The target was an RNA-binding protein from Thermosphaera aggregans, and the sequence used may be just one domain of it. Its binding site was a patch of beta strands and adjoining loops, with hydrophobic side chains bordered by charged ones.

Target sequence: MKKLGRVEQVTRDGNLVISCETPDAPRIIGLSVYDEEMRRIGRIVDLIGRVEEPRAVVKLENPEIASTIKPGTLYYYKPVSEGKPRRGRRGGRR

Starting design, a 66-residue minibinder: QDLFEKYKNTKFYVRAGGKTIPINLKDLKFSKEEKRRIIEYFEKNKDIYPEDSKEFYEALKEKLEQ

Predicted starting complex, target first:
Amino acid sequence: MKKLGRVEQVTRDGNLVISCETPDAPRIIGLSVYDEEMRRIGRIVDLIGRVEEPRAVVKLENPEIASTIKPGTLYYYKPVSEGKPRRGRRGGRR
Amino acid sequence: QDLFEKYKNTKFYVRAGGKTIPINLKDLKFSKEEKRRIIEYFEKNKDIYPEDSKEFYEALKEKLEQ
């Protein structure tokens, strides 16, 4: 697990805006996001902001938990070993 | 006040044509359609952007119109 960053903002739509220090560029878009207990809480759907100080936009799997998430909470992602997010594309694997 | 000068050496992520790319105000290479889509995406999602991103997009709009 690598650190994604800390929550800056929780939106009304059940998204998180997470401040990242040094992301693995846009390649983390589509990856799952995990809490300290290694539970999957959602997915990175975009990067915004400065390239040197980006924010990851995370869509929560269960938007209802948004009200329990405090700013400053640290979240995680798994380093990309295949480089393929989950999508319906056929690349001869799966 | 001069947002170009403020951000001319700073790259920002933008959503263009379904992909997220880093861009710089000094080296913009977008089709007319891409320019419109970039602005539309930002306006639709403006509430999630930090203030420096909003200022960057103001400068971007000016450059794209010229």
């Amino acid at each position: 697990m690598k650190k994604l960053g800390r929550v800056e903002q929780v939106t009304r739509d059940g998204n998180l805006v997470i401040s990242c220090e040094t992301p693995d560029a846009p390649r983390i878009i589509g990856l799952s996001v995990y809490d300290e207990e290694m539970r999957r809480i959602g997915r990175i759907v975009d990067l915004i902001g400065r390239v040197e100080e980006p924010r990851a936009v995370v869509k929560l799997e269960n938007p209802e938990i948004a009200s329990t998430i405090k700013p400053g909470t640290l979240y995680y992602y798994k380093p990309v070993s295949e480089g393929k997010p989950r999508r319906g594309r056929r690349g001869g694997r799966r | 006040q001069d947002l170009f000068e403020k951000y001319k050496n700073t790259k920002f992520y933008v959503r263009a044509g379904g992909k997220t790319i880093p861009i710089n105000l000094k080296d913009l290479k977008f089709s007319k359609e891409e320019k419109r889509r970039i602005i539309e995406y930002f306006e639709k999602n403006k509430d999630i952007y930090p203030e420096d991103s909003k200022e960057f997009y103001e400068a971007l709009k000016e450059k794209l119109e010229q």

All structures and outcomes below were predicted computationally, and none was tested at the bench.

In the starting model, the binder's first strand and the loop before it ran alongside the target, with backbone hydrogen bonds from binder K11 to target V51 and from binder Y13 to target G49. Binder T10, F12 and D52 gathered around target R50, while binder T20 and Y41 hydrogen-bonded to target D46. Further along, binder I48, Y49 and P50 covered target I48, V57 and R55. Every substitution below was in the binder, and the starting design was the first running best.

### Variant 1: Y7F and F12Y

The modeled complex suggested that Y7F with F12Y loosened binding relative to the running best. Y7, in the first helix, had only grazed target R50, and phenylalanine made no lasting contact. At position 12, in the first strand, tyrosine lay against target G49 and R50 as phenylalanine had, but the salt bridge from binder D52 to target R50 disappeared. The added hydroxyl may have disturbed the arrangement around that arginine, though the two substitutions were not separated. Both were dropped.

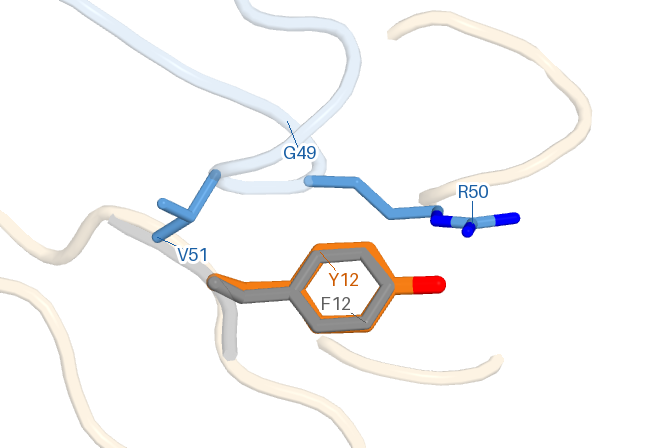
F12Y beside target G49, R50 and V51, with the old side chain in gray, the new one in orange and target residues in blue. These views use one predicted model apiece and draw its polar contacts as dashes; a bond that most other predictions lack is treated as absent in the text.

### Variant 2: K11E

Following K11E, the target was predicted to be bound about as well as by the running best. Like lysine, glutamate at this loop position rested against target V51 and kept the backbone hydrogen bond to it. A main-chain bond needs no particular side chain, which probably explains why the charge reversal was tolerated. With nothing gained, K11 stayed.

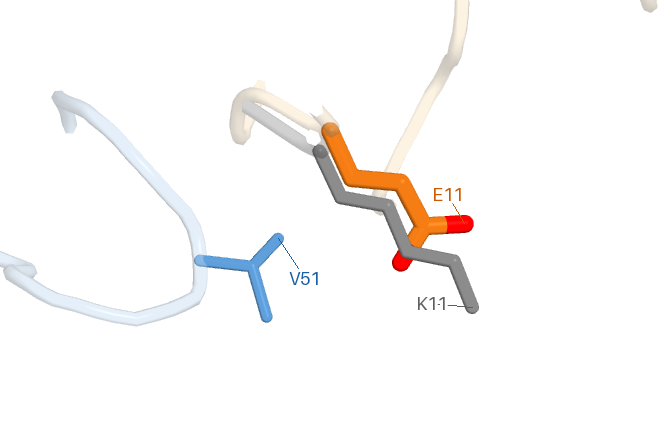
K11E next to target V51.

### Variant 3: F12Y and Y13E

F12Y with Y13E likely made a far poorer binder than the running best. The variant could not be placed reliably on the target, so there were no new contacts to interpret. Y13 had lain against target P26, L47, I48, V51 and P54, a hydrophobic surface where a carboxylate would be costly to bury. That is a plausible cause, but F12Y may have contributed, and neither was kept.

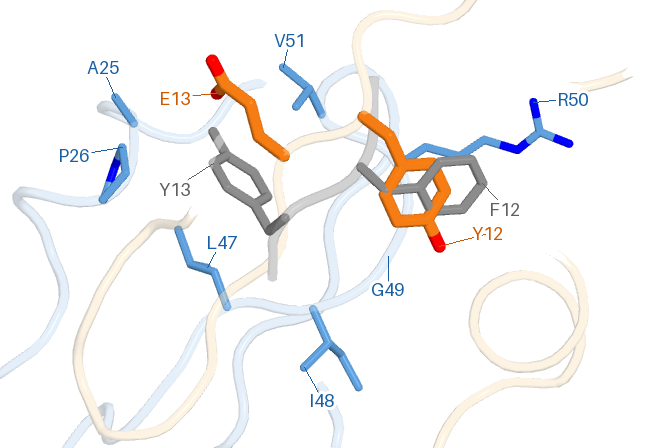
Y13E and F12Y, with the variant laid onto the earlier design's pose, near target P26, L47, I48, G49, R50 and V51.

### Variant 4: K11I and Y13Q

Modeling suggested that K11I with Y13Q greatly weakened binding compared with the running best. Isoleucine preserved the contacts with target V51. Glutamine kept the backbone bond to target G49 but packed only against V51, giving up the rest of the tyrosine's surface. Binder T20 also lost target I29, and binder I48 lost target I48, while binder D52 gained a salt bridge to target R55. The contacts pointed toward the missing ring, without ruling out K11I. The pair was discarded.

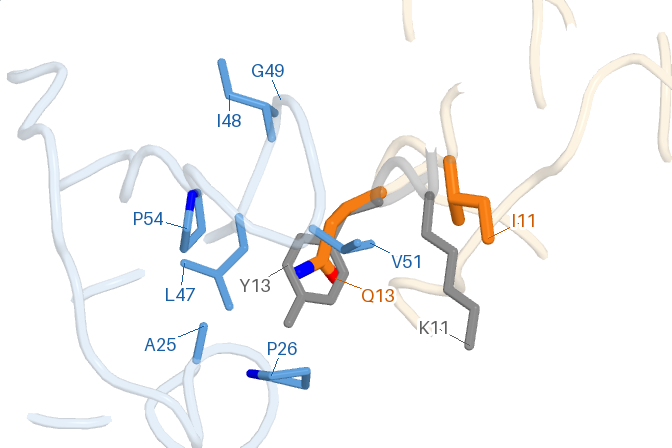
Y13Q and K11I near target P26, L47, I48, G49, V51 and P54.

### Variant 5: Y7I

With Y7I, predicted binding was about equal to that of the running best. The tyrosine's glancing contact with target R50 went away, and isoleucine found no stable partner on the target. That contact apparently contributed little. The starting design remained in place.

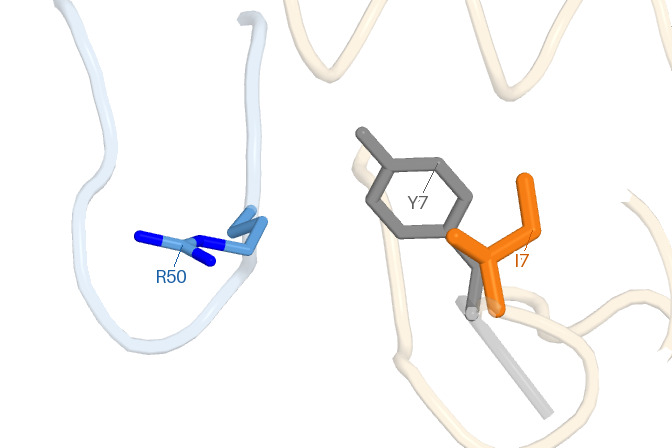
Y7I and target R50.

### Variant 6: F12M

F12M gave what was likely a poorer binder than the running best. Methionine touched the same target residues, G49 and R50, so the contacts alone did not explain the loss. A flat, rigid ring may fit against a glycine backbone and an arginine side chain better than a flexible chain does. F12 was retained.

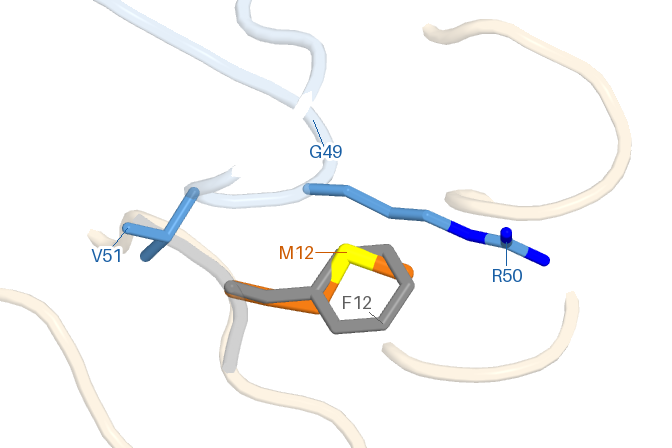
F12M alongside target G49, R50 and V51.

### Variant 7: P22E

The model indicated that P22E loosened binding relative to the running best. Proline, in the second strand, had just brushed target V51, whereas glutamate packed against it. More contact need not help, since valine offers a carboxylate no polar partner, and removing proline also frees a constrained backbone. Either could have been the cost, and P22E was dropped.

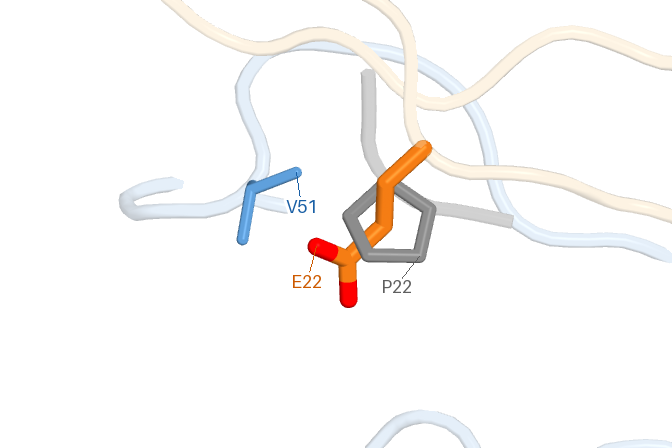
P22E beside target V51.

### Variant 8: F12D

After F12D, the target was expected to be bound far less well than by the running best. Aspartate still touched target G49 and R50 and even added a salt bridge to R50. An exposed ion pair competes with water, however, and this one probably could not repay the loss of a broad nonpolar ring. The substitution was not kept.

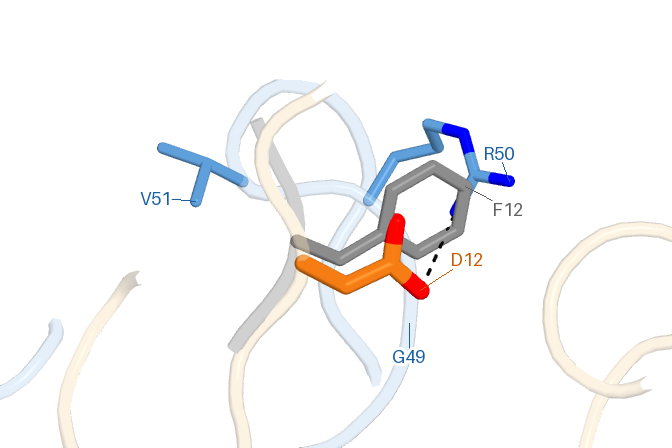
F12D with target G49, R50 and V51.

### Variant 9: T20K and D52K

T20K with D52K was likely a poorer binder than the running best. In the second strand, lysine kept threonine's packing on target I29 and L47, replaced its hydrogen bond to target D46 with a salt bridge, and bonded to the L47 backbone. In the third helix, D52K gave up the salt bridge to target R50 and left a positive charge at that arginine's edge. Binder Y13 also lost contact with target I48. The charge reversal was a reasonable suspect, but neither substitution was tried alone, and both were dropped.

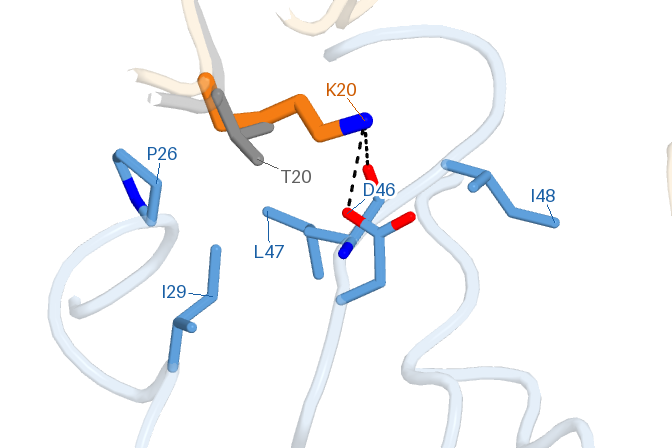
T20K among target P26, I29, D46, L47 and I48.

### Variant 10: Y7R and I48V

The modeled complex pointed to weaker binding for Y7R with I48V than for the running best. Arginine at position 7 had no persistent target contact. In the second helix, the smaller valine still touched target I48 but traded target V57 for V17, and the backbone of binder D47 gained a hydrogen bond to target Q9. Poorer coverage of V57 may have mattered, as might a positive charge near target R50. Neither substitution was carried forward.

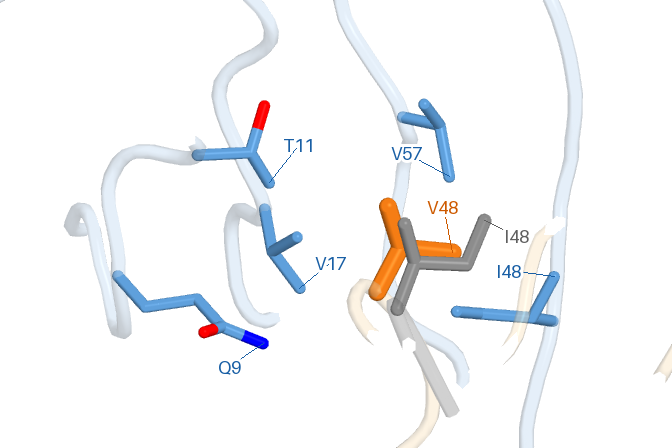
I48V near target Q9, T11, V17, I48 and V57.

### Variant 11: Y13S

Following Y13S, the target was predicted to be bound less well than by the running best. Serine kept the backbone bond to target G49 and touched target I48, but could not reach P26, L47, V51 or P54. As a lone substitution, it gave more direct evidence that the bulk of the side chain mattered, beyond the strand pairing. Y13 stayed.

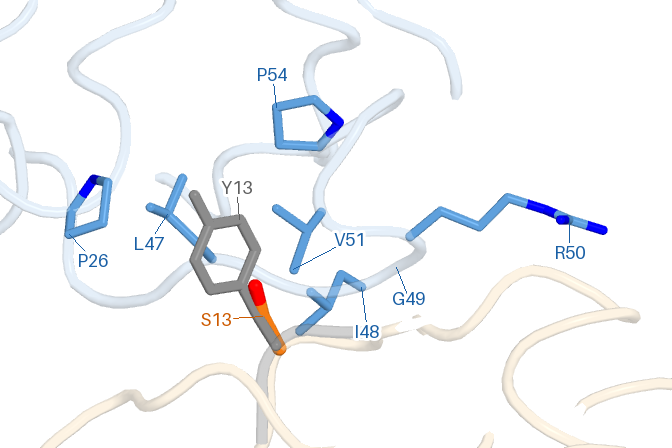
Y13S with target P26, L47, I48, G49, V51 and P54.

### Variant 12: F12L

F12L likely produced a poorer binder than the running best. Leucine touched target R50 but no longer G49, and binder D52 lost its salt bridge to R50. New contacts did not compensate: binder F56 met target R50, binder Y57 bonded to the target G49 backbone, and the binder D47 backbone bonded to target Q9. Together with F12M, this suggested that shape mattered here as well as hydrophobicity. F12L was discarded.

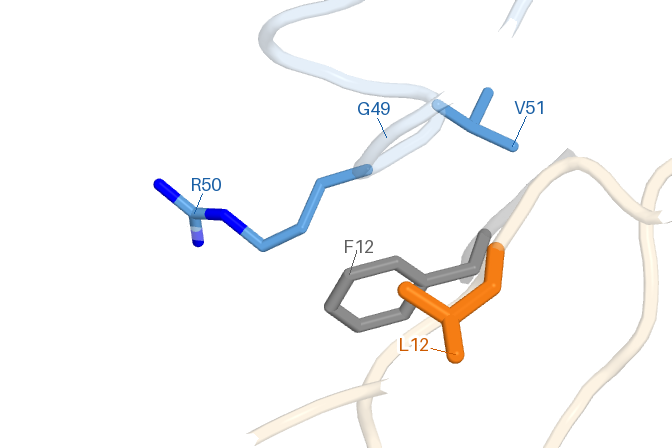
F12L against target G49, R50 and V51.

### Variant 13: I48R

The modeled complex suggested that I48R tightened binding relative to the running best. Arginine gave up the packing on target I48 but kept target V57, and the backbones of both binder R48 and D47 now hydrogen-bonded to target Q9. Arginine's long aliphatic stem can cover a hydrophobic residue while its charged tip stays solvated, which may have let this helix settle closer to Q9. The D47 bond had also appeared in variants that lost ground, so it was unlikely to be the whole explanation. I48R became the running best.

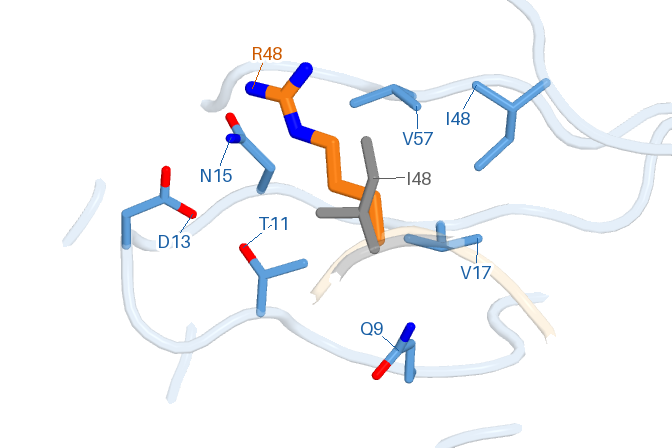
I48R among target Q9, T11, D13, N15, V17, I48 and V57.

### Variant 14: K11E and D47E

With K11E and D47E added to the I48R design, the target was expected to be bound about as well as by the running best. Position 11 again kept its contacts with target V51. In the second helix, D47 had a backbone bond to target Q9 and a salt bridge to target R12. The longer glutamate kept both, packed on target T11 and R12, and bonded to the R12 backbone. It also approached the like-charged target D13, which may have offset those gains. The pair was not adopted.

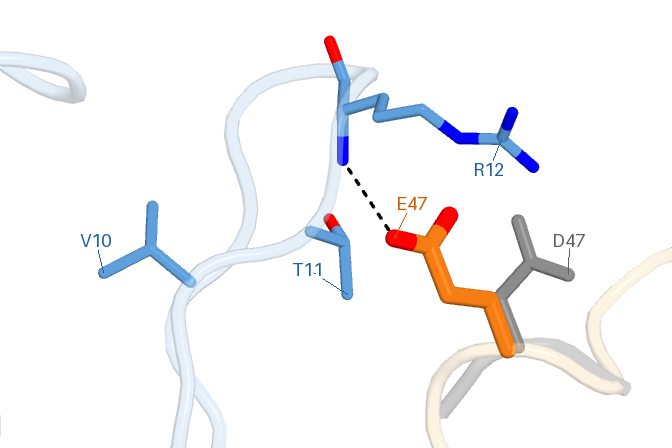
D47E beside target V10, T11 and R12.

### Variant 15: K35M and D47E

K35M with D47E likely made a better binder than the running best. Position 35, in the second helix, had no sustained target contact as either lysine or methionine. E47 kept the backbone bond to target Q9, packed on T11 and bonded to the R12 backbone, this time with neither the R12 salt bridge nor the close approach to D13. Glutamate's extra reach may have helped, or methionine may have acted indirectly through the helix, so neither could take the credit alone. Both joined I48R in the new running best.

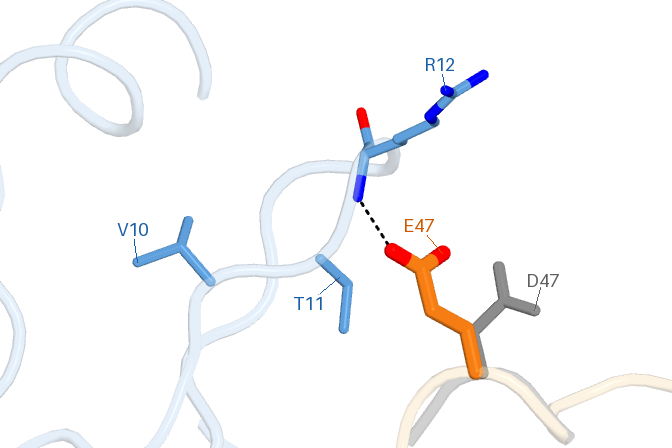
D47E near target V10, T11 and R12.

### Variant 16: Y13W and E47D

Modeling suggested that Y13W with E47D left binding essentially unchanged from the running best. Tryptophan kept the backbone bond to target G49 and the packing on L47, I48 and V51, while exchanging P54 for P26. Aspartate retained only its backbone bond to target Q9, losing T11 and the R12 backbone. Both substitutions may have been neutral, or a gain from one may have masked a loss from the other. Neither was kept.

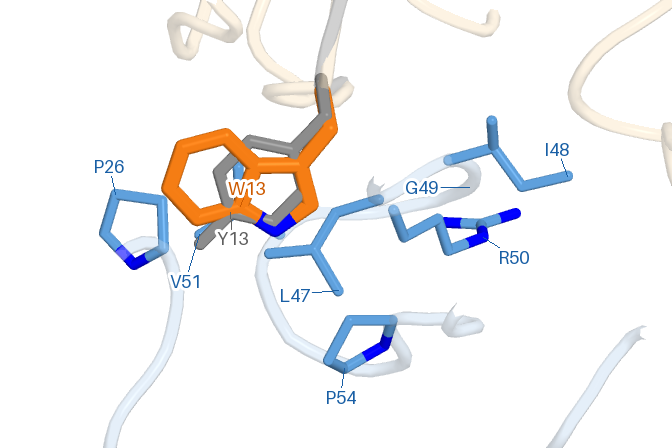
Y13W with target P26, L47, I48, G49, V51 and P54.

The best design overall was therefore variant 15, carrying K35M, D47E and I48R. It was predicted to bind far better than the starting design, and its interface was modeled with confidence.

Final sequence: QDLFEKYKNTKFYVRAGGKTIPINLKDLKFSKEEMRRIIEYFEKNKERYPEDSKEFYEALKEKLEQ

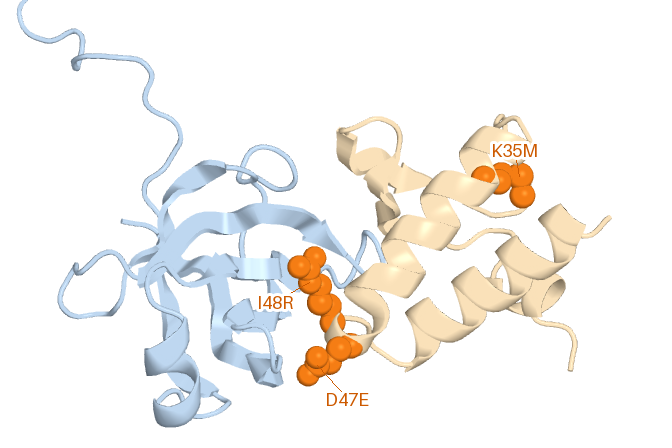
The whole final complex, with the target in pale blue, the binder in pale orange and side chains that differ from the start as orange spheres.

For this target, the predictions favored backbone pairing with target G49 and V51, supported by aromatic side chains. Binder position 12 did best as phenylalanine, lying against target G49 and R50. Position 13 called for a large ring over target L47, I48 and V51, either tyrosine or possibly tryptophan. The final model also retained binder T20 and Y41 as hydrogen-bond partners for target D46, and an acidic D52 paired with target R50, despite its proximity to target E53.

In the second helix, the predictions favored arginine at binder position 48, which in the final model covered target V17 and V57 and bonded to Q9 through its backbone. Glutamate at 47, reaching target T11 and R12, was favored only in combination with M35. Positions 7 and 11 each tolerated a very different side chain. The changes to avoid, by these predictions, were replacing the rings at 12 or 13 with small, polar or acidic residues, putting an aliphatic side chain at 12, placing glutamate at 22, and probably reversing the charge at 52.